# Editing a minibinder against a cyclophilin TM1367-like protein

The target is a cyclophilin TM1367-like domain-containing protein from Chloroflexota.

Target sequence: MNQHKIKIKIGKIEIQGNMNGCETSIKLLDLLPIIAKVNTWGHEIYFPVGLGKEVEPNSSDIVESGSLAYWPPGDAFCIFYGKTPASTSTEIRAASPVTLLGNVLGDETVFKDVSSGEEITLERSS

Starting binder: MDPEILKEYIDFYLILLGNIREKARKAQGGPDEVIFTEADLADIRENTRIFIRQVERRLKADNQ

Folding the sequences together gives this model.
């Protein structure tokens, strides 16, 4: 019973995400709600959150579109919705290994219209 | 090298360094007397290493 859903709001965008229940994802849930200004990096949104920068042993720099992740070097929550400047023709890549926290529920390509500096709200879905 | 990609790497690095500097400024309370902790220096080192690695990967990809 890992019903850890979040709501992600940026401007007109409102979409849910599912958190996978790993230790880092539970720690993030305990910080919600979060309101922050986003940065983009290709088709990645990121912003610092304050999780203490611990690296989990099973992290990877290859992700899927729609992934929600934690990037320890920036202490950042990340949303991947396409290729980044680090990606190859066949792989979506973070700048360095990230911890997978979950996935967007729905069409993550809605985030392609987001610009750096927009305000994001991250909150529990009840 | 695609100038838009290089700009993305540079902007990413500058944002990360800026966050470290701003955290240190707020902890000290003054713009001219920033003191970096050991953790701040480790963060600078790690972010610089990531930037160098990403630029090197891009240069290798351009050379095939």
């Amino acid at each position: 019973m890992n019903q850890h859903k979040i709501k992600i709001k940026i401007g007109k965008i409102e979409i849910q995400g599912n958190m996978n229940g790993c230790e880092t994802s539970i720690k993030l849930l305990d910080l919600l709600p979060i309101i922050a200004k986003v940065n983009t990096w290709g088709h990645e949104i990121y912003f610092p959150v304050g999780l203490g920068k611990e690296v989990e042993p099973n992290s990877s720099d290859i992700v899927e579109s729609g992934s929600l992740a934690y990037w320890p070097p920036g202490d950042a929550f990340c949303i991947f919705y396409g290729k980044t400047p680090a990606s190859t023709s066949t792989e979506i890549r973070a700048a360095s290994p990230v911890t997978l926290l979950g996935n967007v529920l729905g069409d993550e390509t809605v985030f392609k219209d987001v610009s750096s500096g927009e305000e994001i709200t991250l909150e529990r879905s009840s | 090298m695609d100038p838009e990609i290089l700009k993305e790497y540079i902007d990413f690095y500058l944002i990360l360094l800026g966050n470290i500097r701003e955290k240190a400024r707020k902890a000290q309370g003054g713009p001219d007397e920033v003191i970096f902790t050991e953790a701040d220096l480790a963060d600078i080192r790690e972010n610089t290493r990531i930037f160098i690695r990403q630029v090197e990967r891009r240069l290798k990809a351009d050379n095939q």

All structures and outcomes here are computed, and none has been confirmed by experiment.

## 1. Mutant D43Y+E46Q

Q: What does D43Y+E46Q, in the binder's second helix, do to the starting design?

A: Predicted affinity is lower, and the starting design remains the incumbent. D43 forms a salt bridge with target K53, and E46 rests against target P73. The mutant cannot be placed reliably. Removing negative charge near the lysine may matter, but neither edit is tested alone.

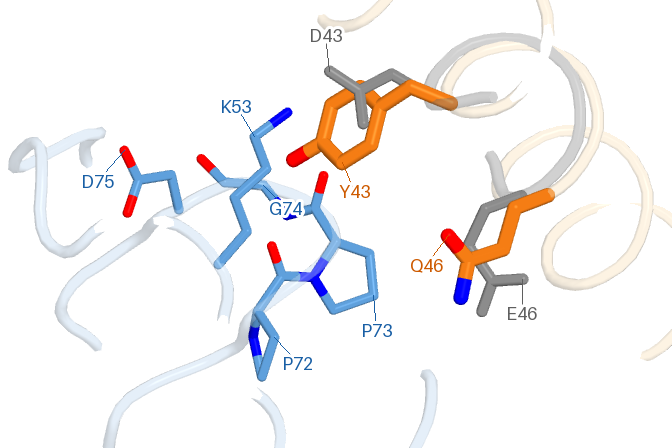
D43Y+E46Q laid onto the earlier pose near target K53 and P73, with old side chains gray, new ones orange and target residues blue. Dashes in these pictures mark polar contacts in a single prediction; the discussion ignores those that don't recur across predictions.

## 2. Mutant I15S

Q: How does I15S, in the first helix, compare with the incumbent?

A: Predicted affinity is much higher, and I15S is carried forward. The isoleucine leans on target N39, whereas the serine hydrogen-bonds to target Y46. Binder N19 gains contact with target P48, while binder N47 loses its hydrogen bond to the target's P73 backbone. A smaller side chain may let the helix settle better.

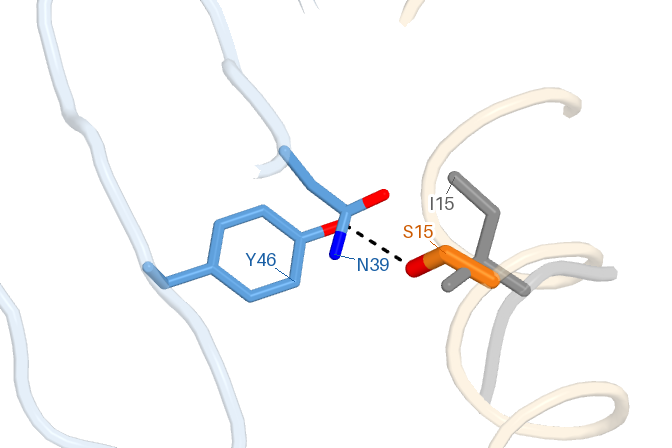
I15S beside target N39 and Y46.

## 3. Mutant N19Y+I50V

Q: What follows from N19Y+I50V, one edit in each helix?

A: The pair is computed to be highly unfavorable and is dropped. N19 touches target P48, and I50 nestles against target W71, P73 and A95. The mutant has no dependable binding position. Tyrosine could crowd the first site, or valine could underfill the second.

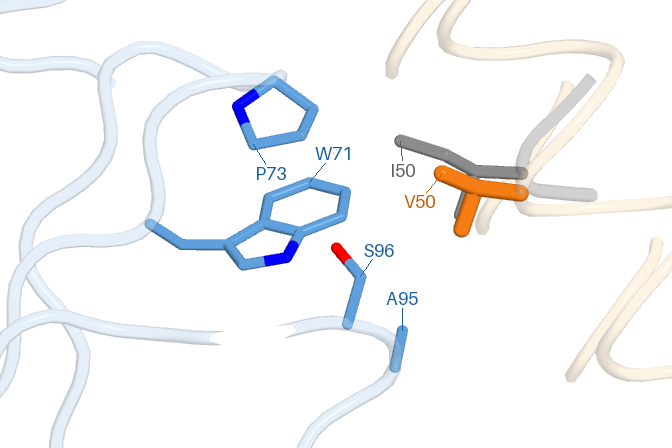
I50V with target W71, P73, A95 and S96.

## 4. Mutant S15D

Q: What happens when S15D puts a charge on the first helix?

A: Predicted affinity is much lower, so serine stays. Aspartate keeps the hydrogen bond to target Y46 and adds contact with target N39, while binder N47 regains its bond to the target's P73 backbone. These contacts do not explain the drop.

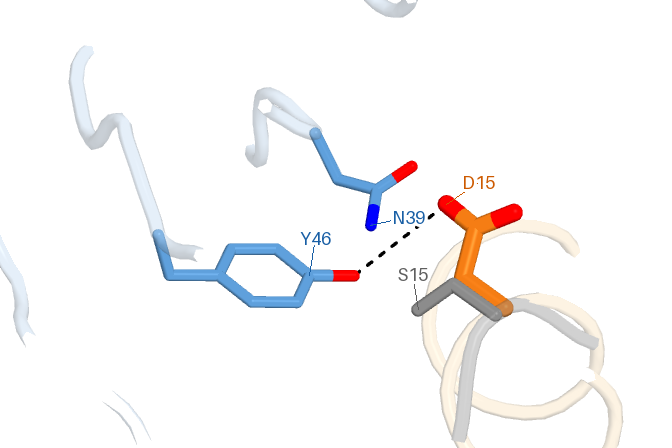
S15D next to target N39 and Y46.

## 5. Mutant N47I

Q: How does N47I fare in the second helix?

A: It is predicted to be helpful and joins I15S in the incumbent. Asparagine only grazes target P73 and G74, while isoleucine sits against P73, whose nonpolar ring plausibly suits it. The gain comes even though binder R57 loses contact with target A86 and R93, and binder R58 with target S87.

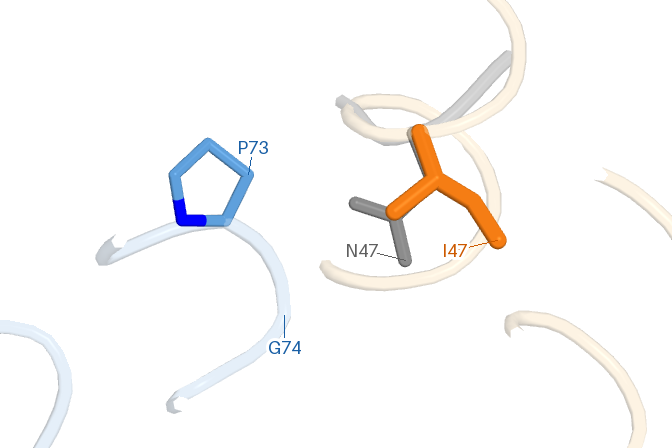
N47I near target P73 and G74.

## 6. Mutant Y9L+F12I

Q: What is the effect of Y9L+F12I, which replaces two aromatics in the first helix?

A: It is predicted to be very harmful and is rejected. Y9 lies against target W41 and P85 and hydrogen-bonds to the P85 backbone. F12 contacts target W41, Y46, W71 and A95. No trustworthy complex emerges for the mutant, perhaps because smaller aliphatic side chains cover this aromatic surface poorly.

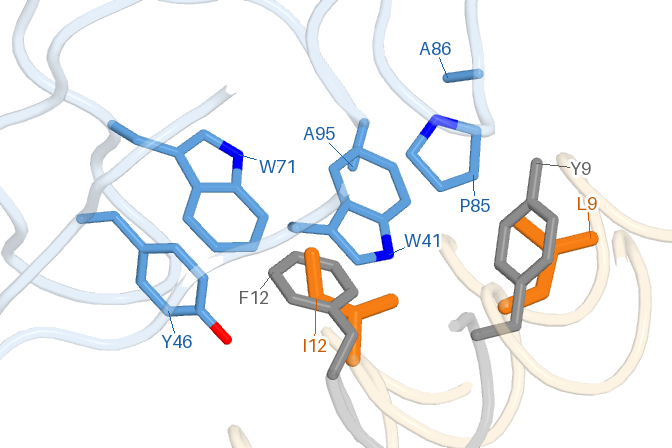
Y9L+F12I among target W41, Y46, W71, P85 and A95.

## 7. Mutant S15D

Q: How does S15D behave on the incumbent that carries N47I?

A: Predicted affinity is about unchanged, and serine is retained. Aspartate trades the bond to target Y46 for contact with target N39. Binder L16 now touches Y46, and binder N19 and R57 hydrogen-bond to target N39 and the A86 backbone, respectively. The contrast with mutant 4 suggests that an edit's effect can depend on its background.

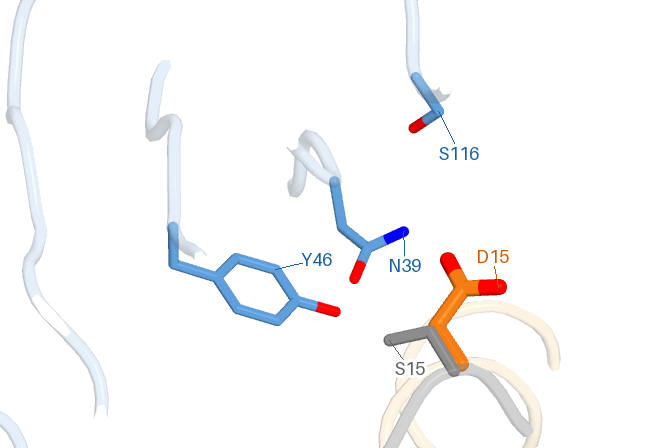
S15D with target N39, Y46 and S116.

## 8. Mutant Y9F

Q: What does Y9F, which removes a hydroxyl, do?

A: It is predicted to be harmless but offers no gain, so tyrosine stays. Phenylalanine still lies against target W41 and P85, without the hydrogen bond to the P85 backbone. The ring therefore seems to matter more than the hydroxyl.

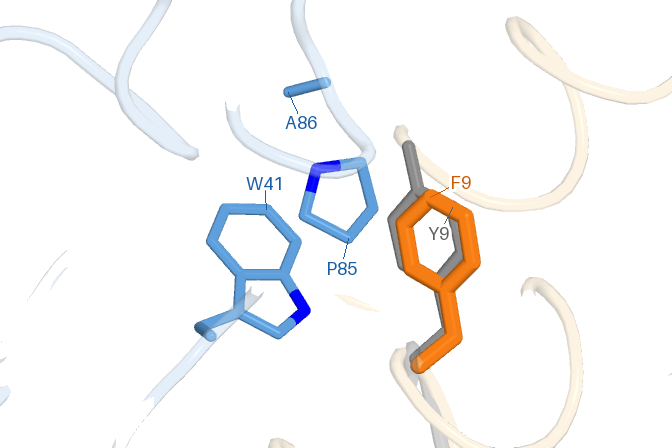
Y9F beside target W41, P85 and A86.

## 9. Mutant Q54M+R57H

Q: How does Q54M+R57H, late in the second helix, compare?

A: Predicted affinity is far lower, and the incumbent stands. Methionine gives up glutamine's hydrogen bond to the target's A95 backbone but touches both A95 and W41. Histidine contacts target R93, where arginine places a like charge. Binder R58 gains a bond to target S87, but binder E8 loses its bonds to target W41 and G42, and binder S15 its bond to target Y46. This loosening of the first helix may explain the result, though neither edit can be singled out.

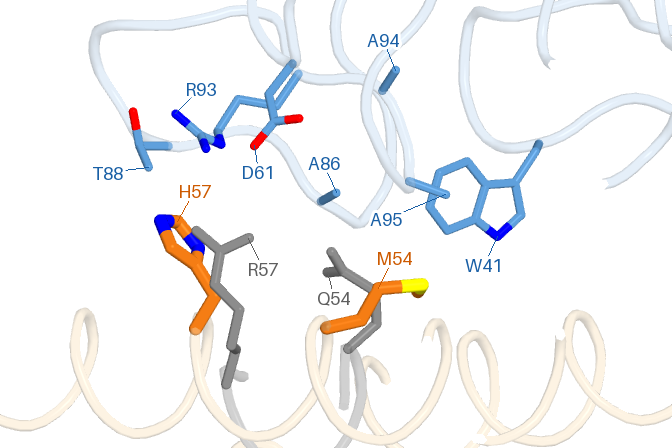
Q54M+R57H near target W41, D61, R93 and A95.

## 10. Mutant R57K

Q: What comes of R57K, which keeps the positive charge?

A: The edit is computed to be neutral and is not adopted. Arginine sits near the similarly charged target R93, while lysine makes no lasting contact. Position 57 appears to contribute little in this incumbent.

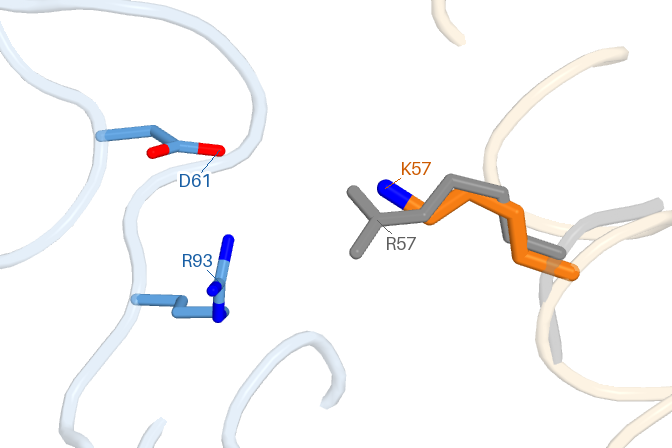
R57K with target D61 and R93.

## 11. Mutant R58L

Q: And R58L, at the neighboring position?

A: It is computed to be unfavorable, so arginine remains. R58 hydrogen-bonds to the target's P85 backbone, which a leucine side chain cannot do. Binder N19 gains a bond to target N39, but binder E8, S15 and I50 lose contacts with target G42, Y46 and A95, respectively. The arginine may help steady this pose.

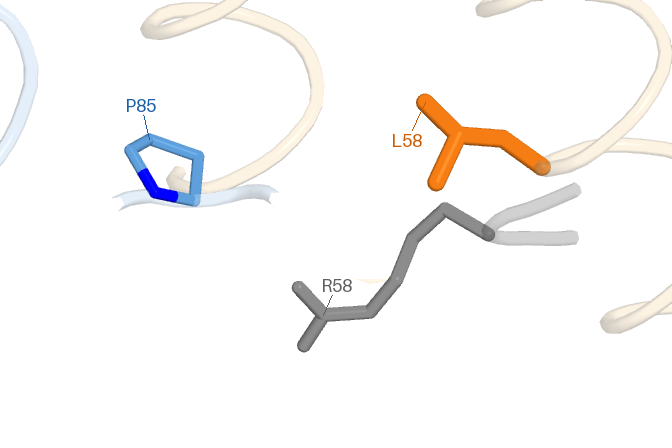
R58L near target P85.

## 12. Mutant F12L

Q: How does F12L alone change the prediction?

A: Predicted affinity is lower, and F12 is kept. Leucine still meets target W41, Y46 and W71 but no longer reaches A95. Binder E8, N19 and E46 also lose contacts with target G42, P48 and P73, respectively. Leucine probably fills the site less completely.

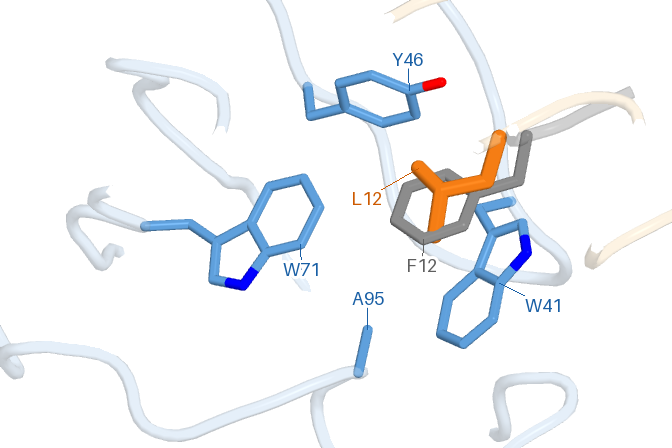
F12L among target W41, Y46, W71 and A95.

## 13. Mutant Y9R+L16I

Q: What does Y9R+L16I do in the first helix?

A: The combination is predicted to be very harmful and is discarded. In the incumbent, Y9 covers target W41 and P85, and L16 touches target W71. The mutant's placement is too uncertain to assign contacts. Either losing the ring or introducing a beta-branched residue could be responsible.

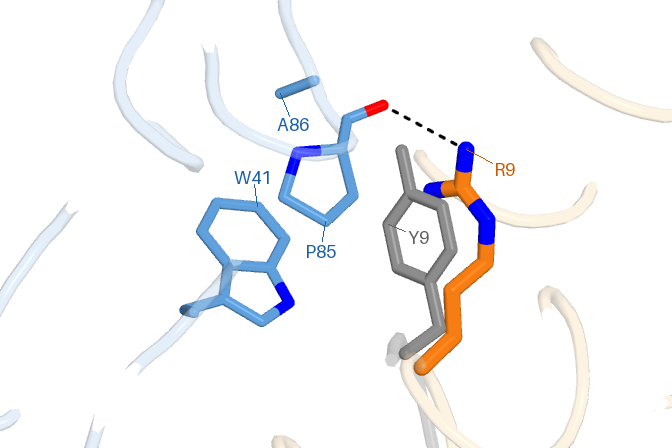
Y9R beside target W41, P85 and A86.

## 14. Mutant R21Y+Q54L

Q: What is the result of R21Y+Q54L, spanning both helices?

A: Predicted affinity is much lower, leaving the incumbent in place. Neither residue at position 21 holds a target contact. L54 loses the bond to the target's A95 backbone but touches both A95 and W41. Binder I5 reaches target P85, while binder N19 and D43 lose their packing with target P48 and K53. The contacts do not reveal which edit is costly.

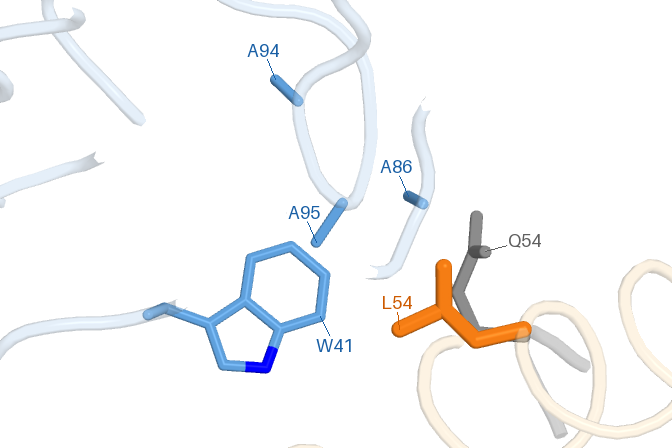
Q54L with target W41, A86, A94 and A95.

## 15. Mutant F12Y

Q: What does F12Y, which adds a hydroxyl, do?

A: It is computed to be strongly unfavorable, and phenylalanine stays. Tyrosine touches the same target residues, W41, Y46, W71 and A95, although binder D43 stops packing against target K53. The contacts say little about so large a drop. One possibility is that the hydroxyl is buried without a partner.

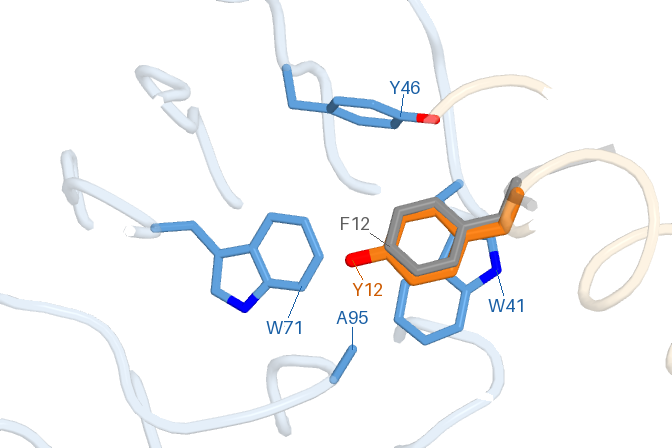
F12Y among target W41, Y46, W71 and A95.

## 16. Mutant L16N+Q54L

Q: How does L16N+Q54L, with an edit in each helix, fare?

A: Predicted affinity is higher, and both edits enter the incumbent. N16 keeps leucine's contact with target W71 and hydrogen-bonds to target Y46, which binder S15 releases. L54 again swaps the bond to target A95 for packing on W41 and A95. Binder N19 bonds to target N39, binder I47 reaches target W71, and binder R57 forms a salt bridge with target D61, while binder E8 loses its bond to target G42. Q54L also appears in mutant 14, so its partner edit seems to matter, but neither edit here is isolated.

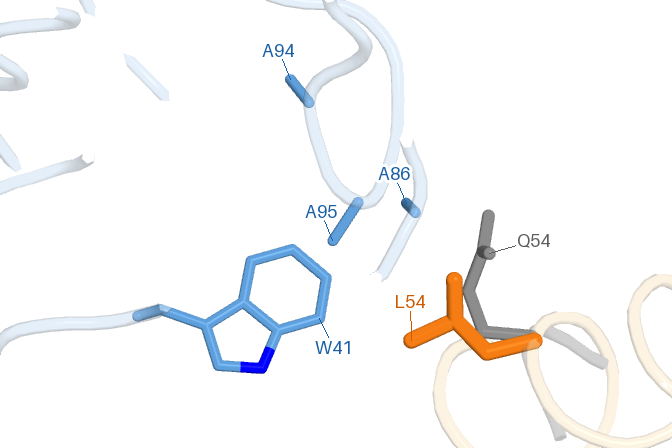
Q54L near target W41, A86, A94 and A95.

## 17. Mutant I47V

Q: What happens when I47V shortens this second-helix side chain?

A: Predicted affinity is about level, and isoleucine is retained. I47 contacts target W71 and P73, whereas valine only brushes P73. That extra packing seems dispensable in this background.

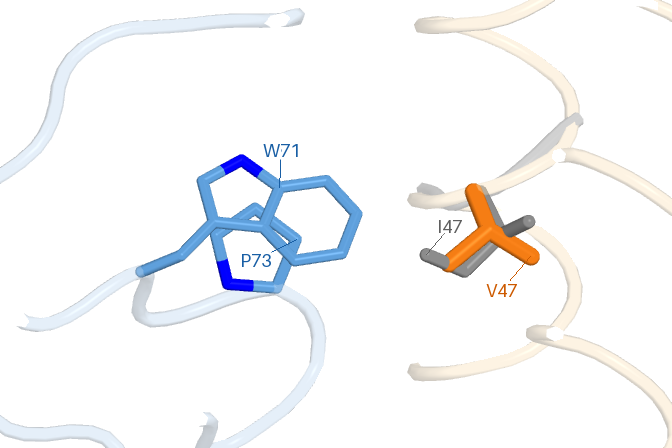
I47V beside target W71 and P73.

## What this target wants

The best design is mutant 16, carrying I15S+L16N+N47I+Q54L. Its interface is modelled with confidence, and its predicted affinity is much higher than that of the starting design.

Final binder: MDPEILKEYIDFYLSNLGNIREKARKAQGGPDEVIFTEADLADIREITRIFIRLVERRLKADNQ

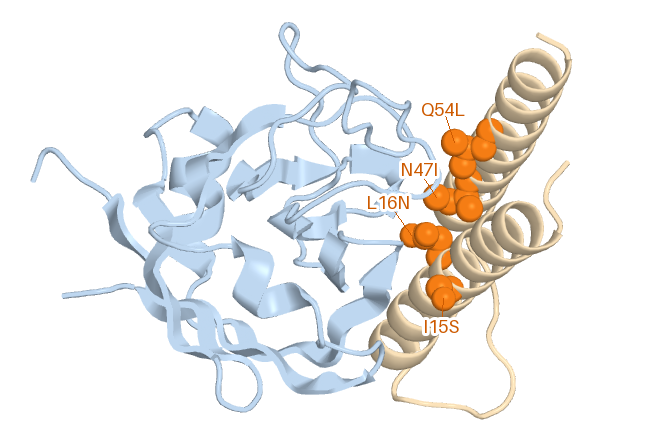
The final complex, with the target pale blue, the binder pale orange and side chains that differ from the start as orange spheres.

The predictions favor a nonpolar core facing target W41, Y46, W71, P73, P85 and A95. On the binder, that means phenylalanine at 12, tyrosine or phenylalanine at 9, and isoleucine or valine at 47. I50 and L54 complete the core, though neither is tested alone.

Around it, the favored design is polar. Serine is preferred to isoleucine at binder position 15, and N16 and N19 hydrogen-bond to target Y46 and N39. Binder E8 holds target W41 through a backbone hydrogen bond, while binder D43 and E46 pair with target K53. Binder R57 reaches target D61, although lysine does about as well in an earlier incumbent.

The predictions argue against leucine or tyrosine at binder position 12, leucine at 58, and aspartate at 15, which is neutral at best. Losing the ring at 9 or the acids at 43 and 46 also looks risky, but that evidence comes only from paired edits.